# Mutational analysis of a minibinder against an AB hydrolase-1 domain-containing protein

The target is an AB hydrolase-1 domain-containing protein from Bacteroidota.

Target sequence: MVIKEIKEKNSELDFKHLILIGHSNGGDMTVLFAQKYPDLVDKIISLDNRRMKIPRTIHPKIYSLRSMDQPADEGVLPTIEEQQKFEMTIIKLNNTIHNDMNDNGSRKQKREINNYILSFLNN

Starting binder sequence: MIRITDDELKLGFNLKPDPDQPPSYLDDGIPVYLLGERRLESAVIFFLRIGDANVNVIVPRKS

Folding the sequences together gives this model.
């Protein structure tokens, strides 16, 4: 696996406390990784993944930012009850479309997204 | 515990592999590229491309 090869070259890093961030299909990849290797991942931050079921787990810690224009497939997003039970953070960005979340948005959109991500990383 | 500042954070979702370079790895036949890294005070951010998906992996430094 790719992580093992990176780990071999980075002995001062702690590969048992990963944080994963991805947009769209990259967000679906963070979900898949967390499902397969939950003991290695502290947090996932998924920007508008649409296809893979977001894990209903307290660990890893789950954060997701959602666009105004693209709904996720059925079953991907947790219900409010599940969000409360598993302490998940799902935030809809009312002024940001899916394709603006890939680091190409306006300065204001990028600042809003980065502020959320920084809060998730540092909490 | 990581601490990443606003100036340190870079998402890199627009990074693309060099079309003339082979993938850094094959994971079950899926090409994986290490597109870059940012080595920060409390962590390193690795920018990966797995197939057509960009994923950032943030790895804290051992304390």

All structures and binding outcomes here are computational predictions, not measurements.

## 1. F46S+A53S

The F46S+A53S variant is predicted to bind less strongly than the starting design, which serves as the template. Binder F46, in strand 3, rests against target I6 and L13, whereas serine only grazes I6. Binder S53, in strand 4, keeps alanine's contact with target N25 and adds M29. Lost aromatic packing is a plausible cause, although this variant does not separate the mutations.

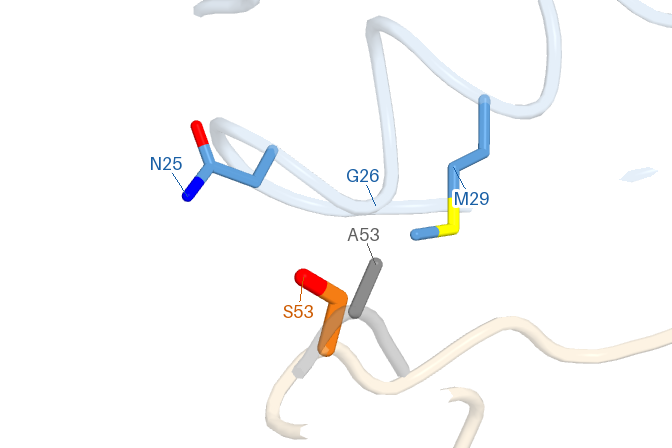
Binder mutation A53S, with the old side chain in gray, the new one in orange and target N25, G26 and M29 in blue. In every panel, a dashed line is a polar contact in that particular model; the text goes by what most predictions agree on, which may be fewer bonds.

## 2. D6L+F46S

The D6L+F46S variant is a weaker predicted binder than the template. Leucine at binder loop position 6 retains contact with target L118 and adds N114, while S46 again gives up the packing against target I6 and L13. Both weakened variants share F46S, suggesting that this hydrophobic patch needs a large nonpolar partner.

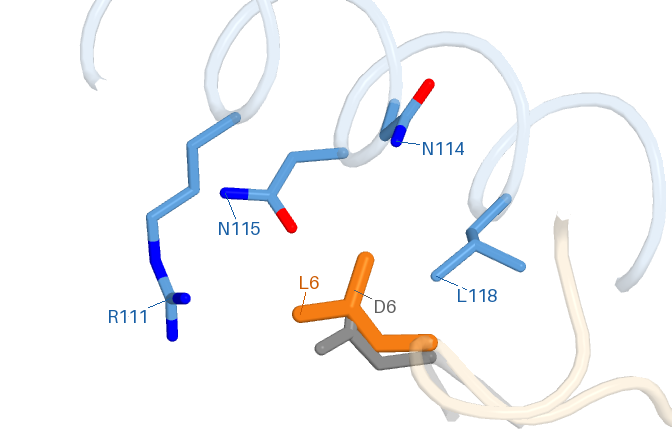
Binder mutation D6L beside target R111, N114, N115 and L118.

## 3. M1Y+V59Y

Set against the template, M1Y+V59Y shows far inferior computed binding. Binder M1 only brushes target N123, and Y1 has no stable partner. In strand 4, binder V59 sits among target L13, D14, F15 and L18; tyrosine keeps all but D14, and binder R61 loses target L13. The ring may be too bulky for this site, though M1Y could also contribute.

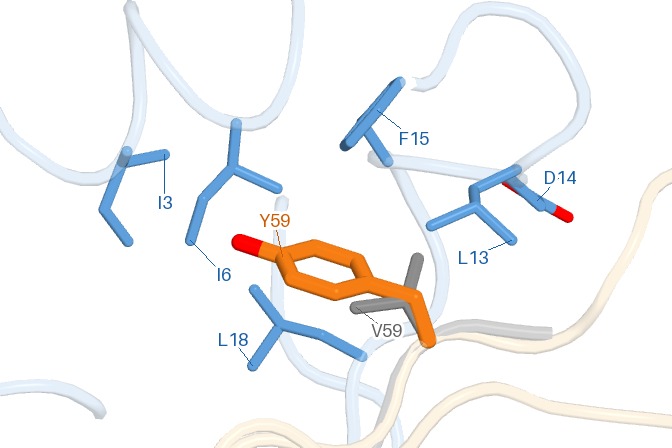
Binder mutation V59Y with target I3, I6, L13, D14, F15 and L18.

## 4. K62R

The K62R mutation leaves the binder's modelled hold neither tighter nor looser, and is not kept. Like lysine, arginine in this terminal loop hydrogen-bonds to the backbone of target S11 and E12 and lies along E12, L13 and D14. An added bond to the target L13 backbone brings no evident benefit.

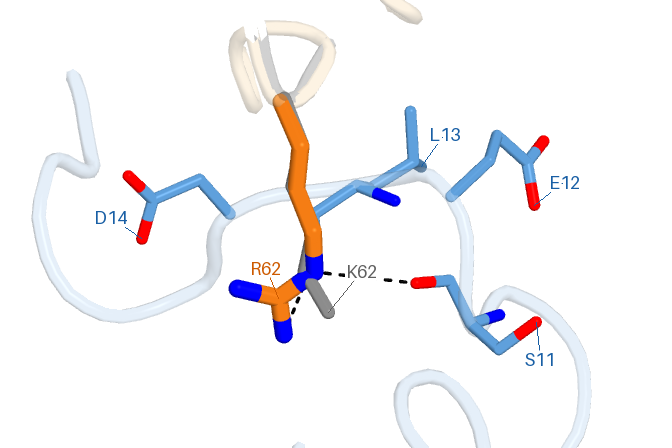
Binder mutation K62R alongside target S11, E12, L13 and D14.

## 5. N56F+V59E

Predicted binding strength for N56F+V59E is far lower than for the template. Binder F56 preserves strand 4's backbone pairing with target I21 and adds packing there. Binder E59 hydrogen-bonds to the backbone of target F15, H17 and L18, but places a carboxylate among hydrophobic residues and near target D14. Charge burial and repulsion probably outweigh the new bonds, although V59E is not tested alone.

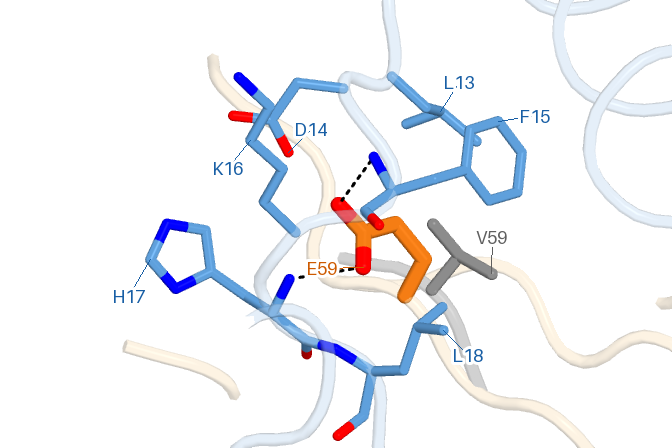
Binder mutation V59E with the target segment from L13 to L18.

## 6. I4F

The prediction places I4F below the template. Binder I4, in the N-terminal loop, makes a backbone hydrogen bond to target N122. Phenylalanine loses this bond and instead lies against L118 and L121 of the target helix. The changed side-chain shape may seat the loop less well despite the added hydrophobic contact.

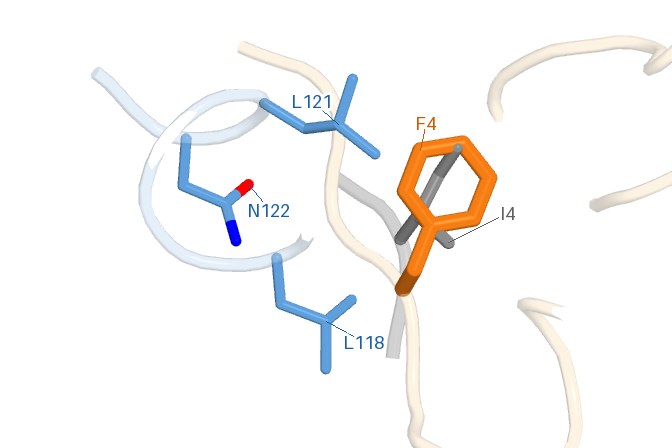
Binder mutation I4F near target L118, L121 and N122.

## 7. R39S+P60T

The R39S+P60T variant is expected to bind about as strongly as the template, which stays unchanged. Serine in binder strand 2 loses arginine's hydrogen bond to target N10. Threonine in strand 4 keeps the backbone pairing with target D14 but lacks proline's contact with H17. Neither lost interaction appears essential in this background.

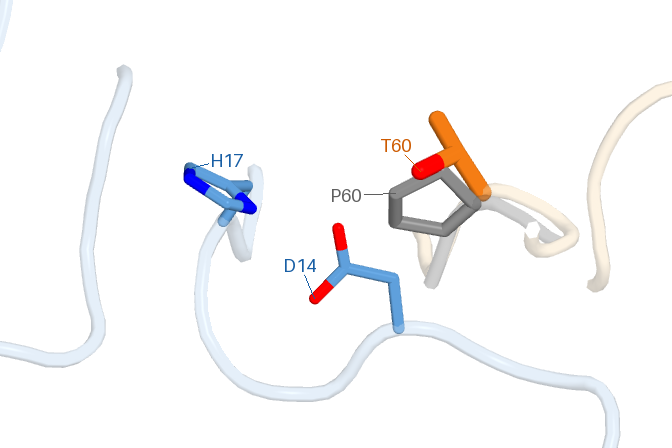
Binder mutation P60T with target D14 and H17.

## 8. A53S

The A53S variant is a stronger predicted binder than the template and replaces it. Serine, like alanine, lies against target N25, so the local contacts do not readily explain the gain. Elsewhere, binder F46 gains target F15, and binder S24 takes over from Y25 at target V2. The result points to F46S as the liability in variant 1.

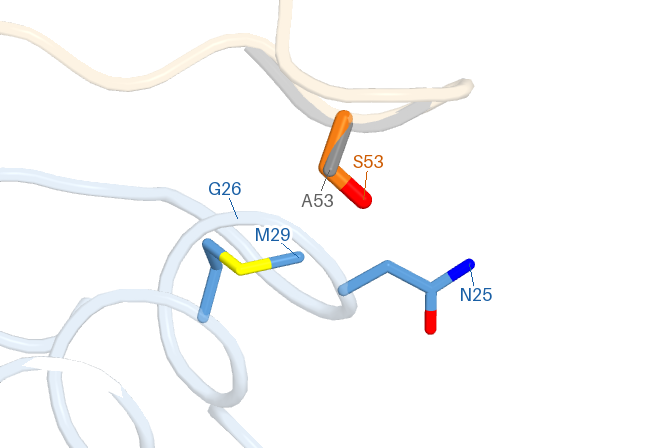
Binder mutation A53S beside target N25, G26 and M29.

## 9. R39F

Compared with the new template, R39F has far inferior predicted binding. Binder R39 here hydrogen-bonds to target N10 and forms a salt bridge with E12, whereas phenylalanine makes no lasting contact. Because serine is tolerated in variant 7, losing the N10 bond is an insufficient explanation. The salt bridge in this template may matter, or an aromatic ring may suit this polar site poorly.

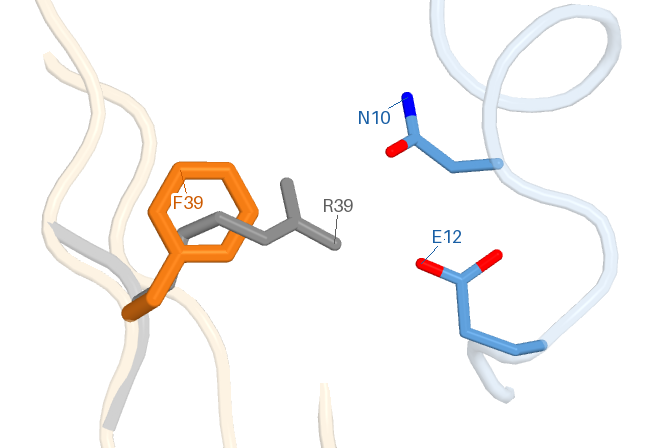
Binder mutation R39F with target N10 and E12.

## 10. P22E+S53A

With P22E+S53A, the computed hold on the target is essentially unchanged, and the template keeps S53. Binder loop position 22 has no stable target contact as either residue. The restored alanine touches target N25 and M29, and binder D52 regains its backbone hydrogen bond to N25. The advantage of serine may therefore depend on the surrounding sequence.

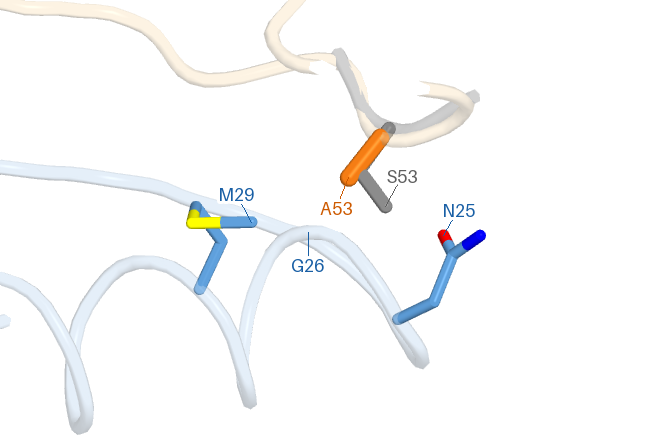
Binder mutation S53A near target N25, G26 and M29.

## 11. I4L

Modelled binding strength for I4L is lower than for the template. Leucine keeps the backbone hydrogen bond to target N122 and adds contact with L121, so no lost interaction accounts for the decline. Taken with I4F, this suggests that the binder loop prefers the β-branched shape of isoleucine.

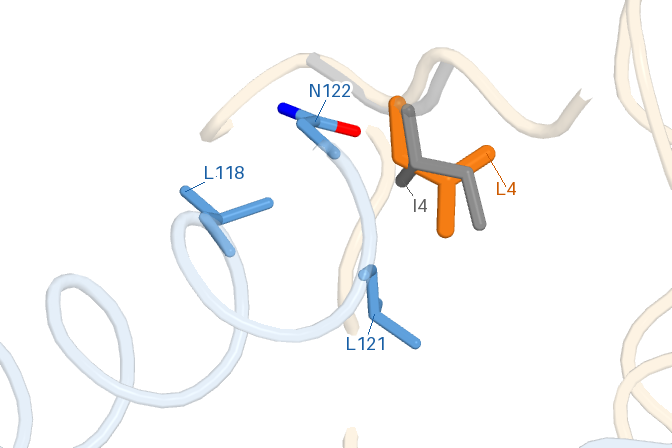
Binder mutation I4L with target L118, L121 and N122.

## 12. F13Y+V57G

The calculation puts F13Y+V57G level with the template, and neither mutation is kept. In the binder loop, tyrosine retains phenylalanine's contacts with target H23, L47 and N102 but loses G22. Glycine in strand 4 largely gives up valine's packing against target L18 and L20. New hydrogen bonds, from binder L9 to target N114 and binder S53 to target N25, may compensate.

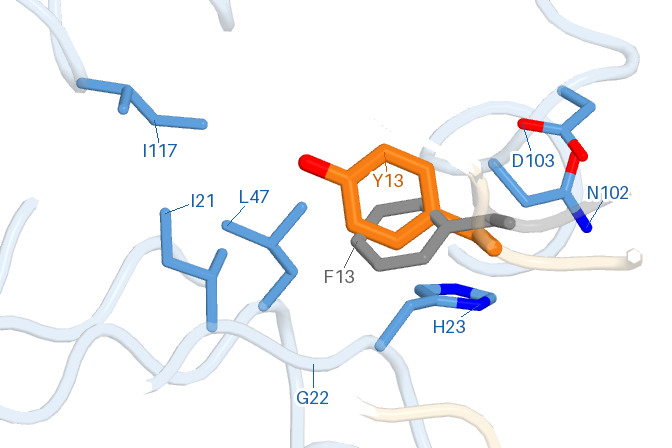
Binder mutation F13Y among target I21, G22, H23, L47, N102, D103 and I117.

## 13. L9E+N54Y

The L9E+N54Y variant is predicted to bind much less strongly than the template. Binder loop residue L9 nestles against target N114, I117 and L118; glutamate holds none of these, and binder L11 also loses target I117. Binder position 54, in strand 4, only skims the target before and after. The likelier cause is a charge replacing leucine at a largely hydrophobic helix face, though N54Y cannot be excluded.

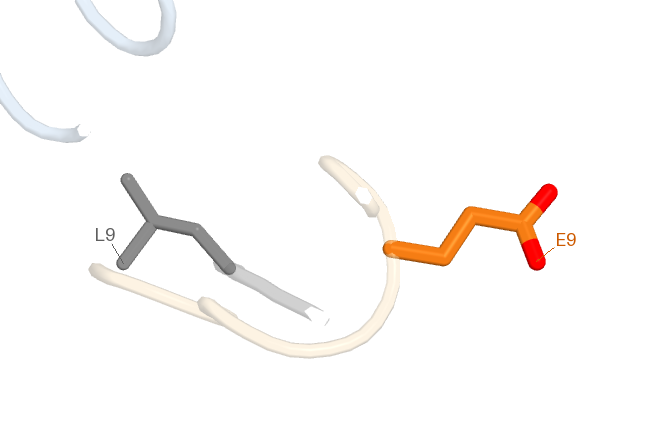
Binder mutation L9E, with the old binder overlaid on the new pose and no target residue near enough to draw.

## 14. L11N+V32N

The L11N+V32N variant is modelled as a weaker binder than the template. Asparagine at binder loop position 11 loses leucine's contact with target I117, while position 32 in strand 2 still meets target V2. Both mutations make a nonpolar side chain polar, and the lost contact makes L11N the more likely cause.

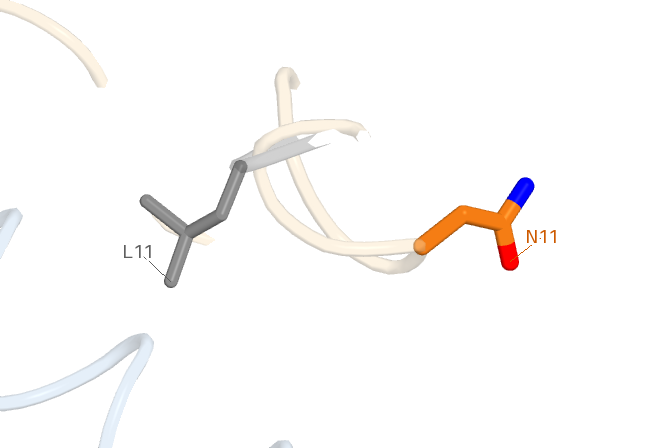
Binder mutation L11N, with the old binder superposed on the new pose and no target residue within drawing range.

## 15. D6R+S53A

When D6R+S53A is set against the template, predicted binding is indistinguishable, and the template stands. Binder D6 forms a salt bridge with target R111; arginine trades this for a hydrogen bond to target N115 and still touches L118. Binder A53 keeps target N25 and adds M29. Position 6 appears to accept either charge.

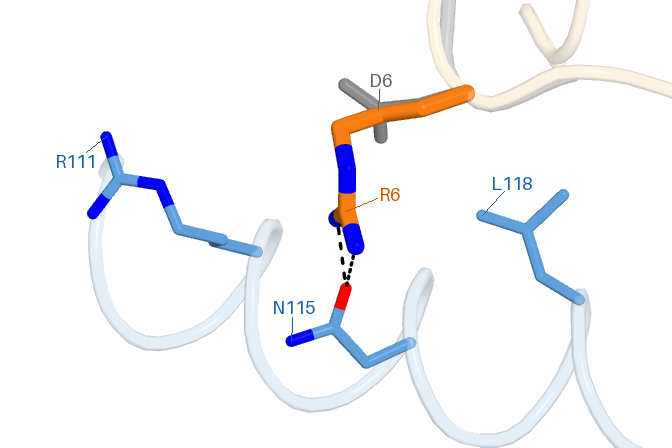
Binder mutation D6R beside target R111, N115 and L118.

## 16. I2V

The I2V mutation loosens the binder's predicted hold relative to the template. Binder I2, in the N-terminal loop, spans target I19 and L121, whereas valine reaches only I19. The smaller side chain is probably too short to bridge the target's strand and helix.

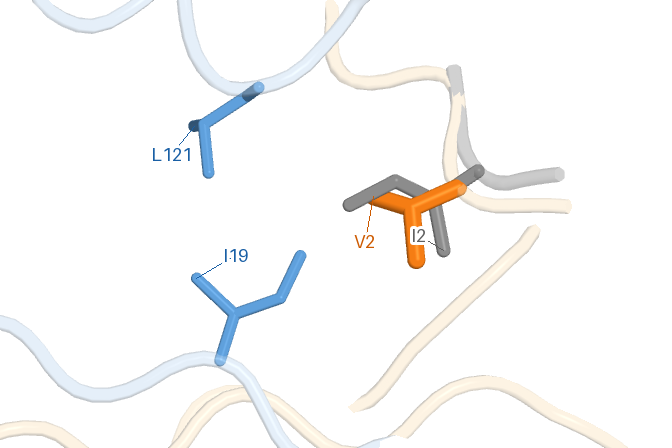
Binder mutation I2V with target I19 and L121.

## 17. G12S+I30T

Computed binding strength for G12S+I30T is higher than for the template, and both mutations are carried forward. Binder G12 makes a backbone hydrogen bond to target D103, which serine only brushes. Position 30, in binder strand 2, has no persistent target contact either way. Binder L9, however, gains target L121 and a backbone hydrogen bond to N114, and binder L11 gains target I21. Serine may restrict the loop to a favorable shape, but neither mutation is isolated.

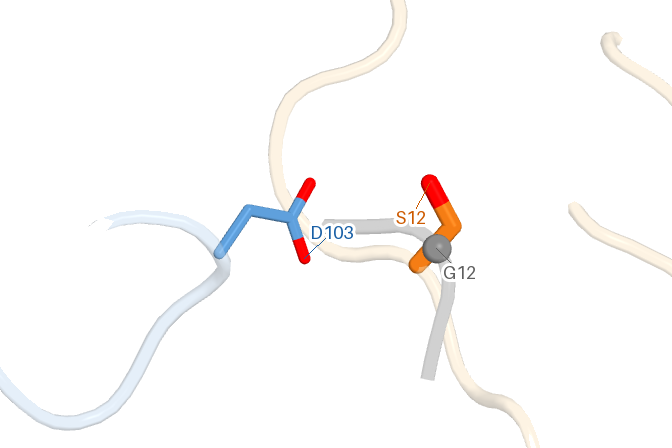
Binder mutation G12S near target D103.

## 18. Y25E

The prediction ranks Y25E level with the template, and the mutation is not kept. Tyrosine and glutamate at this position in binder strand 1 both make only glancing contact with target M1 and V2. This peripheral location probably explains why so large a chemical change is tolerated.

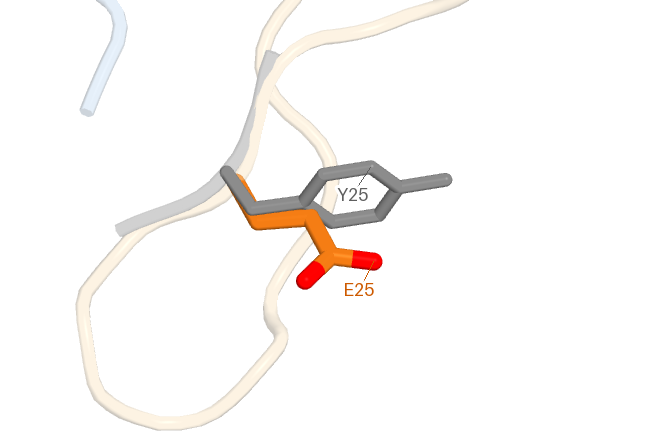
Binder mutation Y25E, with no target residue close enough to show.

## Final design and interface preferences

The best design overall is G12S+I30T+A53S. It is predicted to bind far better than the starting design, and its interface is modelled with confidence.

Final binder sequence: MIRITDDELKLSFNLKPDPDQPPSYLDDGTPVYLLGERRLESAVIFFLRIGDSNVNVIVPRKS

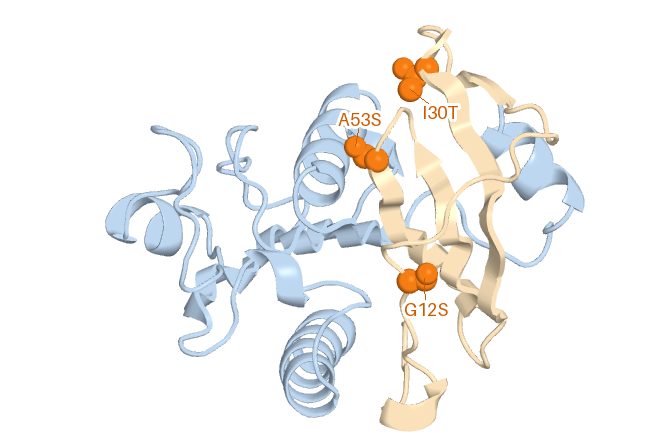
The final complex, with the target in pale blue, the binder in pale orange and the side chains changed by G12S+I30T+A53S as orange spheres.

The predictions favor a binder that pairs a strand with the target backbone, joining binder N56, I58 and P60 to target I21, I19 and D14. Beside this pairing, they favor a compact nonpolar residue at binder position 59, facing target L13, F15 and L18, and a large hydrophobic one at 46, facing target I6, L13 and F15. Variants with tyrosine or glutamate at 59, or serine at 46, fare worse, although each carries a second mutation.

Along the target's C-terminal helix, the predictions favor leucines at binder positions 9 and 11 over charged or polar residues, again judging from paired mutations. Single mutations support isoleucine at binder positions 2 and 4: valine at 2 and leucine or phenylalanine at 4 are disfavored. Near target N10 and E12, arginine at binder position 39 is strongly preferred to phenylalanine.

The predicted gains come from small polar residues: serine at binder position 53, whose benefit varies with background, and serine at 12 together with threonine at 30. Binder positions 6, 22, 25 and 62 appear more permissive. Overall, the predictions favor preserving the size and shape of the binder's nonpolar anchors, and avoiding extra bulk or charge where they meet the target's hydrophobic surfaces.